Designing a minibinder for the nucleoside-triphosphatase THEP1

The surface this binder covers on THEP1, from Pyrobaculum aerophilum, is built mostly of loops and strands, with arginines and lysines lying among nonpolar side chains. The binder has 63 residues and meets this surface with two helices and the loop between them.

Target sequence: MTWRERAELRIGISGMPGVGKTTLVLKIAELARSRVKVCGFVTVEVREGGTRIGFDVVDLANGRRMALARVGRGEPSVGKYVVNLEACNVISEALRRECDLKIIDEIGAMEFKCKNFGEDLQTALHTSPRVIATVHRNYIDIAKKLGLEIIWLTRENWGLVFRQLLIQLGLTQ

Starting binder: QKSFKEILKMFKKFVSEAIDFLEDFLQFDDGGNGDDDAGFKSFLQFLKMLKEMLTAILKSLNQ

Predicted complex (target, then binder):
Amino acid sequence: MTWRERAELRIGISGMPGVGKTTLVLKIAELARSRVKVCGFVTVEVREGGTRIGFDVVDLANGRRMALARVGRGEPSVGKYVVNLEACNVISEALRRECDLKIIDEIGAMEFKCKNFGEDLQTALHTSPRVIATVHRNYIDIAKKLGLEIIWLTRENWGLVFRQLLIQLGLTQ
Amino acid sequence: QKSFKEILKMFKKFVSEAIDFLEDFLQFDDGGNGDDDAGFKSFLQFLKMLKEMLTAILKSLNQ
């Protein structure tokens, strides 16, 4: 049994907005960094005076940060947000990078405005033996077709899911 | 000692948070799968109109 076969992990974390999906994957990434090479990307909301004005993407390997979406008029858009297609390069580079643990936050509508996102997701499964993604509820079927095992995260099971993932990744010390 | 203006600001903040939640839940684009979620989309539009009305009232109170 090879290290890749024994340690392979393909998890998609879905759930309602605000349940803590991004928090969960960021905590895992932080604990993993001292032991393994972590890559991928996260999306973070951006607020101005308490009002959400958009989202940034952050590359986890090198800290590169770029506006992914902002309130405005234009194309392409998701609701009131215009997607910044230059951020697609940040996402693509993060997904194609080889690493031990890849975090994908989020498989969702804004990311799919990047024309290569579907292809880059396929590549991500080959550039890391362990992938943990957050998945919007509308994209669960796509994530399953990619081979991700879906966990529905709730406030009640958050702690159990977090601990079980740490055990699977060998991070419990 | 909360004023009427402060109460309206709190209500607007609450409405804004509800809009964010519902937009995140739906995560639709303008031409996407609107048929499955039509009731939620109508409610979202109502909340956006309510937010605009509250913004206008607060603006007039700041004059």

Each variant is made from the best design so far, called the template, and all mutations are in the binder. However believable they look, the structures and outcomes here are computed, not measured.

1. Problem: On the binder's first helix, F25 rests against target M16, P17 and R137, while loop residue Q27 hydrogen-bonds to target E106 and A109. Does F25S/Q27Y help or harm binding? Solution: It is predicted to harm, and the template stays. No reliable pose emerges. Losing the ring at 25 may cost packing, but either mutation could be responsible.

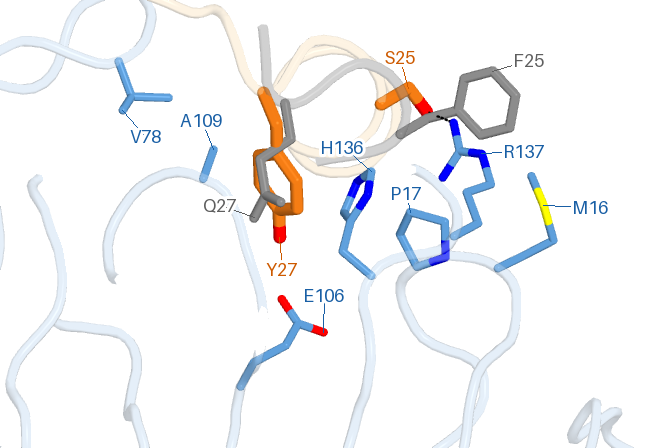
F25S/Q27Y near target M16, P17, E106 and H136, with old side chains gray, new ones orange and target residues blue. Here and below, any dashes link polar atoms that lie close in one sampled model; the text follows the consensus of the predictions, so the two can differ.

2. Problem: Binder loop residue D29 forms a salt bridge with target K113, and D37, on the second helix, grazes target R137. What happens to affinity with D29H/D37R? Solution: Predicted affinity falls. The binder's placement becomes uncertain, but removing two acids and adding an arginine probably suits this positive surface poorly.

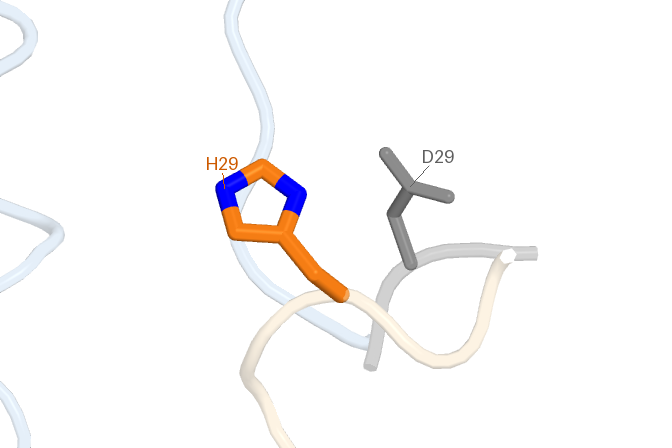
D29H, with the old binder laid onto the new pose.

3. Problem: Binder F25 covers target M16 and P17, while D30 in the loop only brushes target S77 and G79. Does F25Y/D30E outperform the template? Solution: No, they are predicted to perform alike. Both mutations are conservative, which may be why, though the pose is too uncertain to interpret.

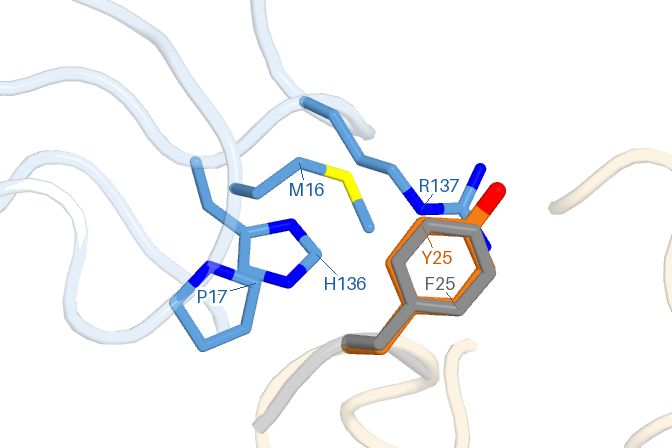
F25Y beside target M16, P17, H136 and R137.

4. Problem: Besides its ring packing, binder F25 makes backbone hydrogen bonds to target H136 and R137. Is F25Y alone a neutral change? Solution: Yes, it is computed to be neutral, and is not kept. Tyrosine preserves those contacts, suggesting that the site accepts either ring. Elsewhere, binder D20 trades a salt bridge with target R47 for one with target K80.

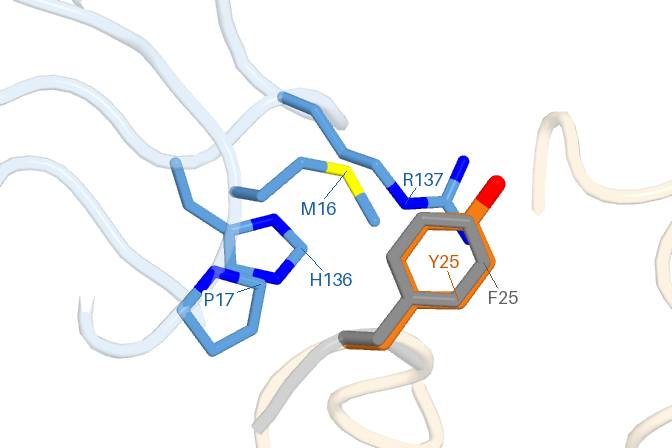
F25Y with target M16, P17, H136 and R137.

5. Problem: Binder F21 sits a helical turn from F25, and both touch target M16 and P17. Would F21Y/F25Y improve on the template? Solution: No, the prediction is a lateral move. Y25 adds a hydrogen bond to target R137, while Y21 loses touch with target M16. Small gains and losses may cancel.

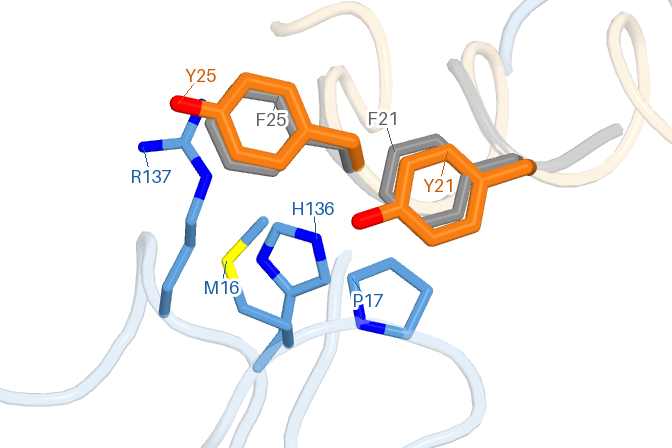
F21Y/F25Y alongside target M16, P17, H136 and R137.

6. Problem: Does F21Y alone, altering just one of the rings on target M16 and P17, help or harm binding? Solution: Neither, really, according to the prediction, so the starting design remains the template. Y21 keeps target P17 but leaves M16, which suggests that the latter contact is dispensable at this position.

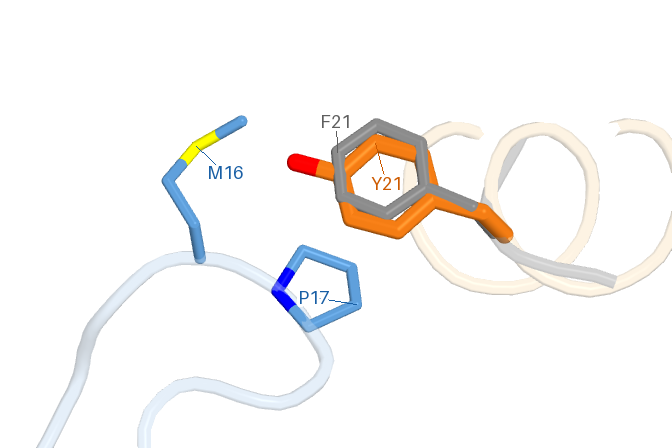
F21Y next to target M16 and P17.

7. Problem: Binder F25 lies on target M16, P17 and R137, and Q27 on target A109 and H136. What does F25I/Q27Y do to affinity? Solution: Modelled affinity falls, with no dependable pose. Isoleucine may be a poor substitute for a flat ring, but Q27Y also appears in the first variant and could explain both losses.

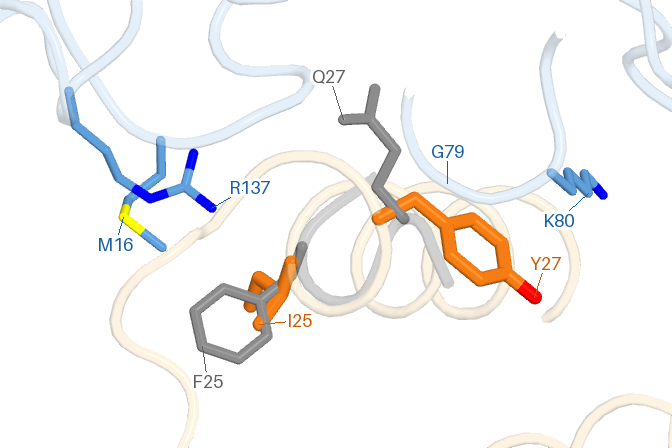
F25I/Q27Y with target M16, G79, K80 and R137, the old binder overlaid on the new pose.

8. Problem: Binder D24, on the first helix, pairs with target R52, and D29 with target K113. Does D24S/D29W bind better than the template? Solution: No, it is predicted to underperform. The new contacts cannot be trusted, but removing two acids that each meet a positive partner is a plausible cause.

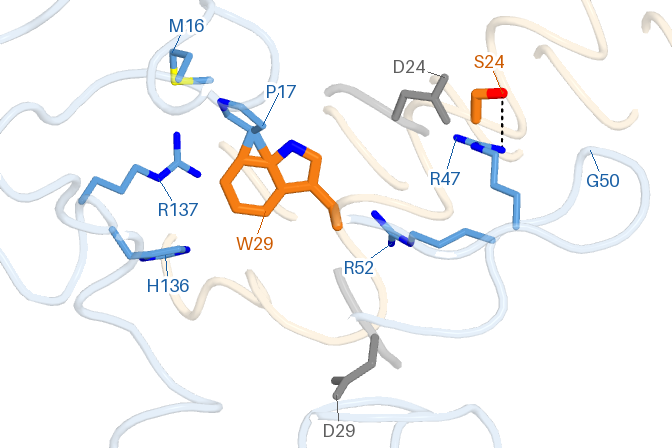
D24S/D29W with target P17, R47, R52 and H136, the old binder superimposed on the new pose.

9. Problem: On the first helix, binder E23 forms a salt bridge with target K80, and F25 covers target M16 and P17. Is E23D/F25E neutral? Solution: No, it is predicted to be detrimental. No convincing pose is found. The shorter acid may reach the lysine poorly, or the charge at 25 may be unwelcome on a nonpolar patch.

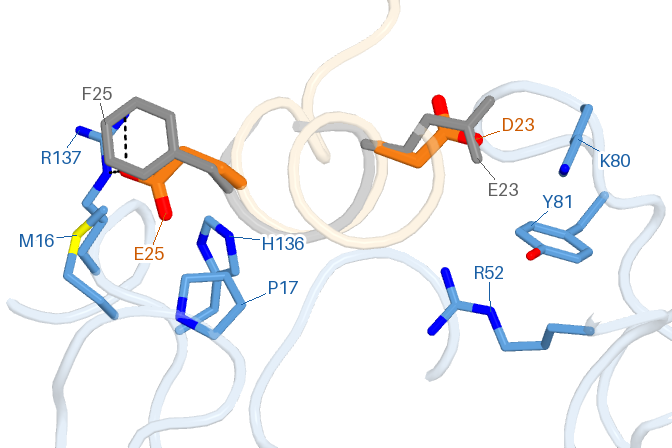
E23D/F25E among target M16, P17, R52 and K80.

10. Problem: Binder F21 touches target M16 and P17, and Q27 hydrogen-bonds to target E106 and A109. Would switching to F21Y/Q27G improve the design? Solution: Yes, it is a predicted improvement and becomes the template. Y21 rests on target P17, the G27 backbone bonds to target H136, and binder F28 settles against target F55, V78 and Y81. Since F21Y alone is neutral, Q27G probably contributes, perhaps by letting the loop rearrange.

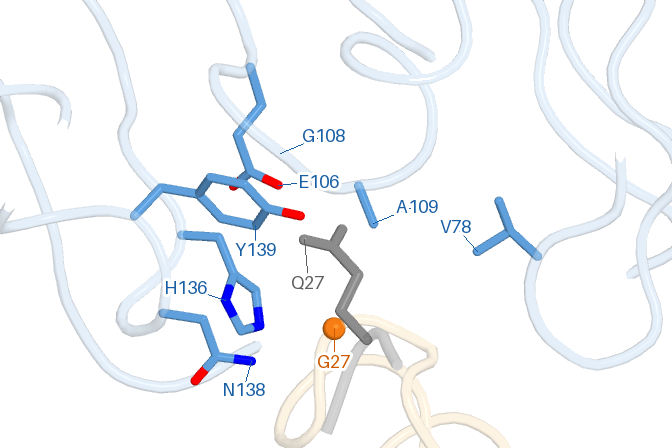
Q27G near target V78, E106, A109 and H136.

11. Problem: Binder S16, on the first helix, has no lasting target contact, and G27 bonds through its backbone to target H136. Does S16Q/G27Q help or harm? Solution: Predicted binding is about the same, so the template stays. Q16 reaches target T51, and Q27 returns to target A109 and H136. Glycine thus seems not to be essential, although Q16 may be offsetting its loss.

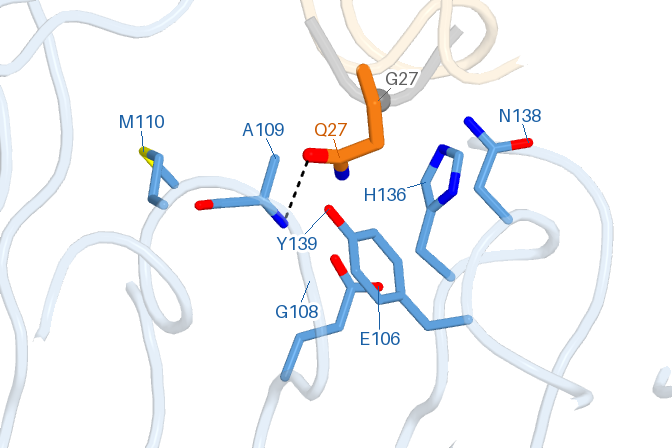
G27Q beside target A109, M110, H136 and N138.

12. Problem: In this template, binder D37 forms a salt bridge with target R137, and G27 bonds to target H136. How does affinity respond to G27Q/D37E? Solution: Computed affinity falls. Without a trustworthy pose, contacts cannot explain why. The longer acid may fit poorly, or glutamine may carry a cost when Q16 is absent.

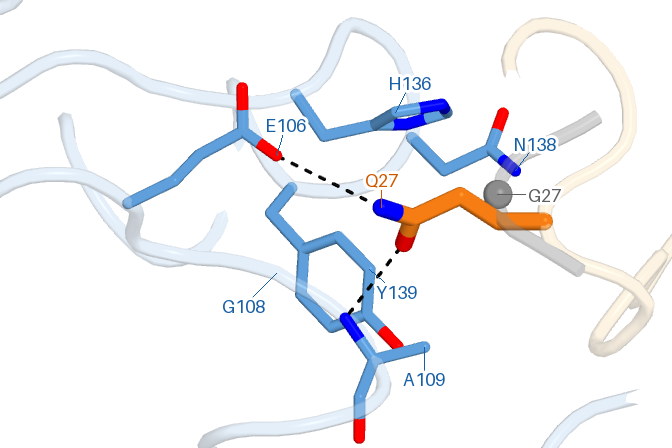
G27Q with target E106, A109, H136 and Y139.

13. Problem: Binder K48, on the second helix, makes no consistent contact with the target. Does K48Y outperform the template? Solution: Yes, it is predicted to bind better and is carried forward. Y48 lies against target K80, and binder E23 gains a hydrogen bond to target Y81. The ring probably offers the lysine a packing surface, and removing a nearby positive charge may also help.

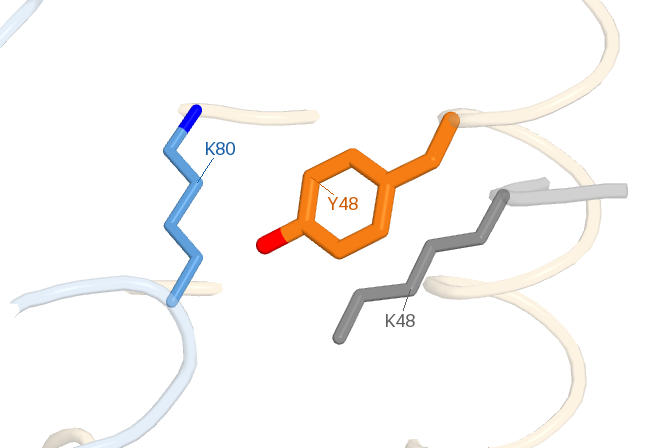
K48Y and target K80.

14. Problem: Binder D30 skims target S77 and G79, while F43 on the second helix has no stable target partner. Is D30E/F43M neutral for binding? Solution: Yes, as modelled, and it is set aside. E30 touches target V78 and forms a salt bridge with target K113, while M43 gains no contact. The bridge may only repay the cost of displacing water and ordering a longer side chain.

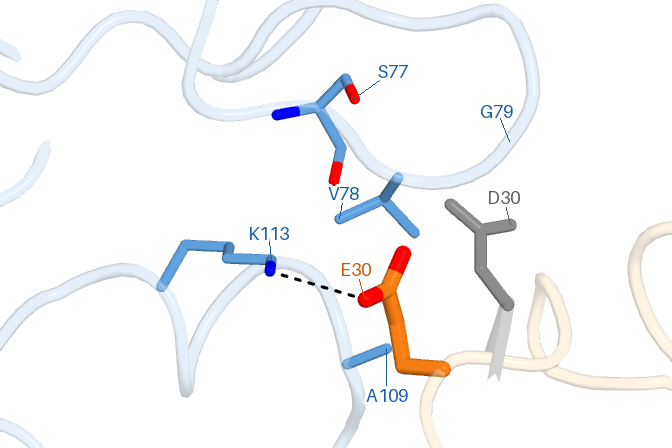
D30E near target S77, V78, G79 and K113.

15. Problem: Binder S16 still has no regular partner on the target. Would S16N be an improvement? Solution: No, it is a lateral change in predicted binding, and serine stays. N16 just grazes target T51 and binder D30 meets target V78, contacts probably too light to matter.

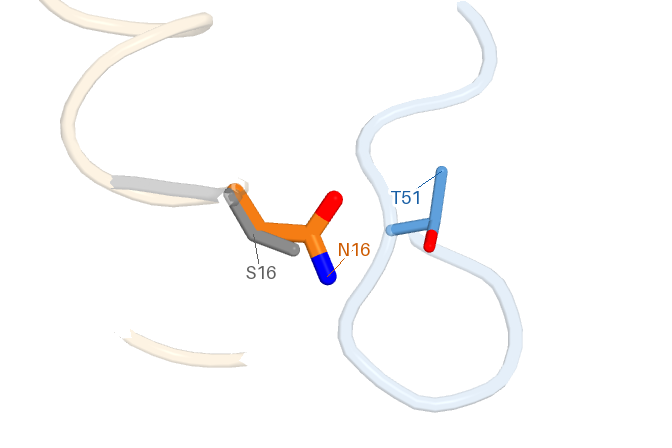
S16N and target T51.

16. Problem: Binder F25 sits on target M16, P17 and R137, and loop residue F28 nestles against target F55, V78, Y81 and M110. Does F25Y/F28G help or harm binding? Solution: It is predicted to help, and both mutations are kept. Y25 retains the old contacts, G28 only brushes target V78 and A109, and binder G27 loses its bond to target H136. The contacts do not explain the gain. A second glycine might relieve loop strain, but neither mutation is tested alone in this template.

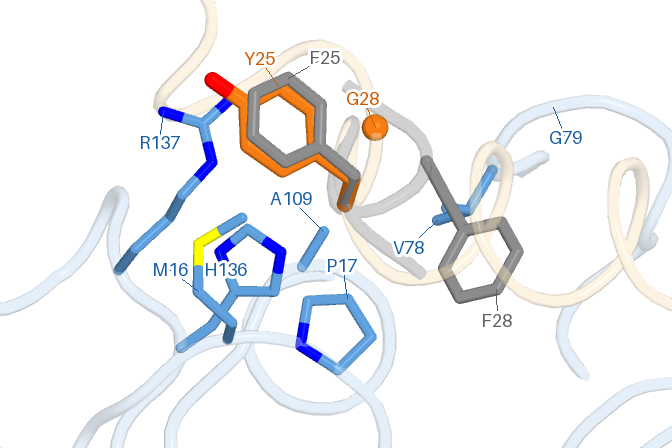
F25Y/F28G with target M16, P17, V78, A109 and R137.

The best design overall is this last variant, which carries F21Y/F25Y/Q27G/F28G/K48Y. It is predicted to bind far better than the start, with moderate confidence in the modelled interface.

Final binder: QKSFKEILKMFKKFVSEAIDYLEDYLGGDDGGNGDDDAGFKSFLQFLYMLKEMLTAILKSLNQ

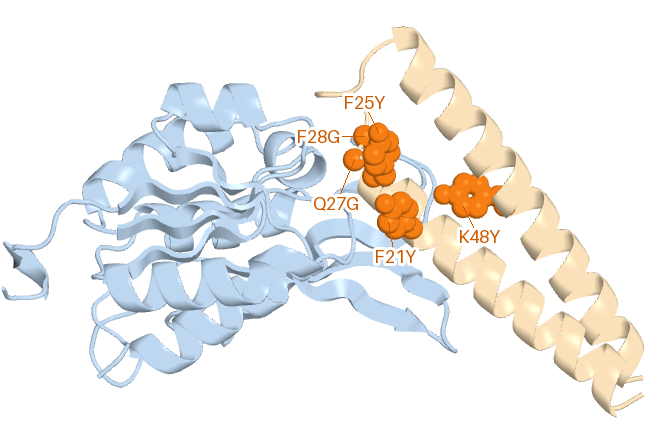
The final complex, with the target pale blue, the binder pale orange and side chains that differ from the start as orange spheres.

For THEP1, the predictions favor acids placed opposite its positive residues. Binder D20 meets target R47 and R52, E23 meets target R52 and K80, D24 meets target R52, D30 meets target K113, and D37 meets target R137. They also favor keeping rings at binder positions 21 and 25, over the target's M16 and P17 patch, where phenylalanine and tyrosine both serve.

The clearest single predicted gain is tyrosine at binder position 48, against target K80. Glycines at binder positions 27 and 28 appear to suit the loop, though each arrives with another mutation, and extra contacts at 16 or 30 bring no evident benefit. The changes to avoid, all judged from paired mutations, are stripping acids from the interface, giving up the ring at 25 and placing tyrosine at 27. Even changing an acid's length at 23 or 37 deserves caution.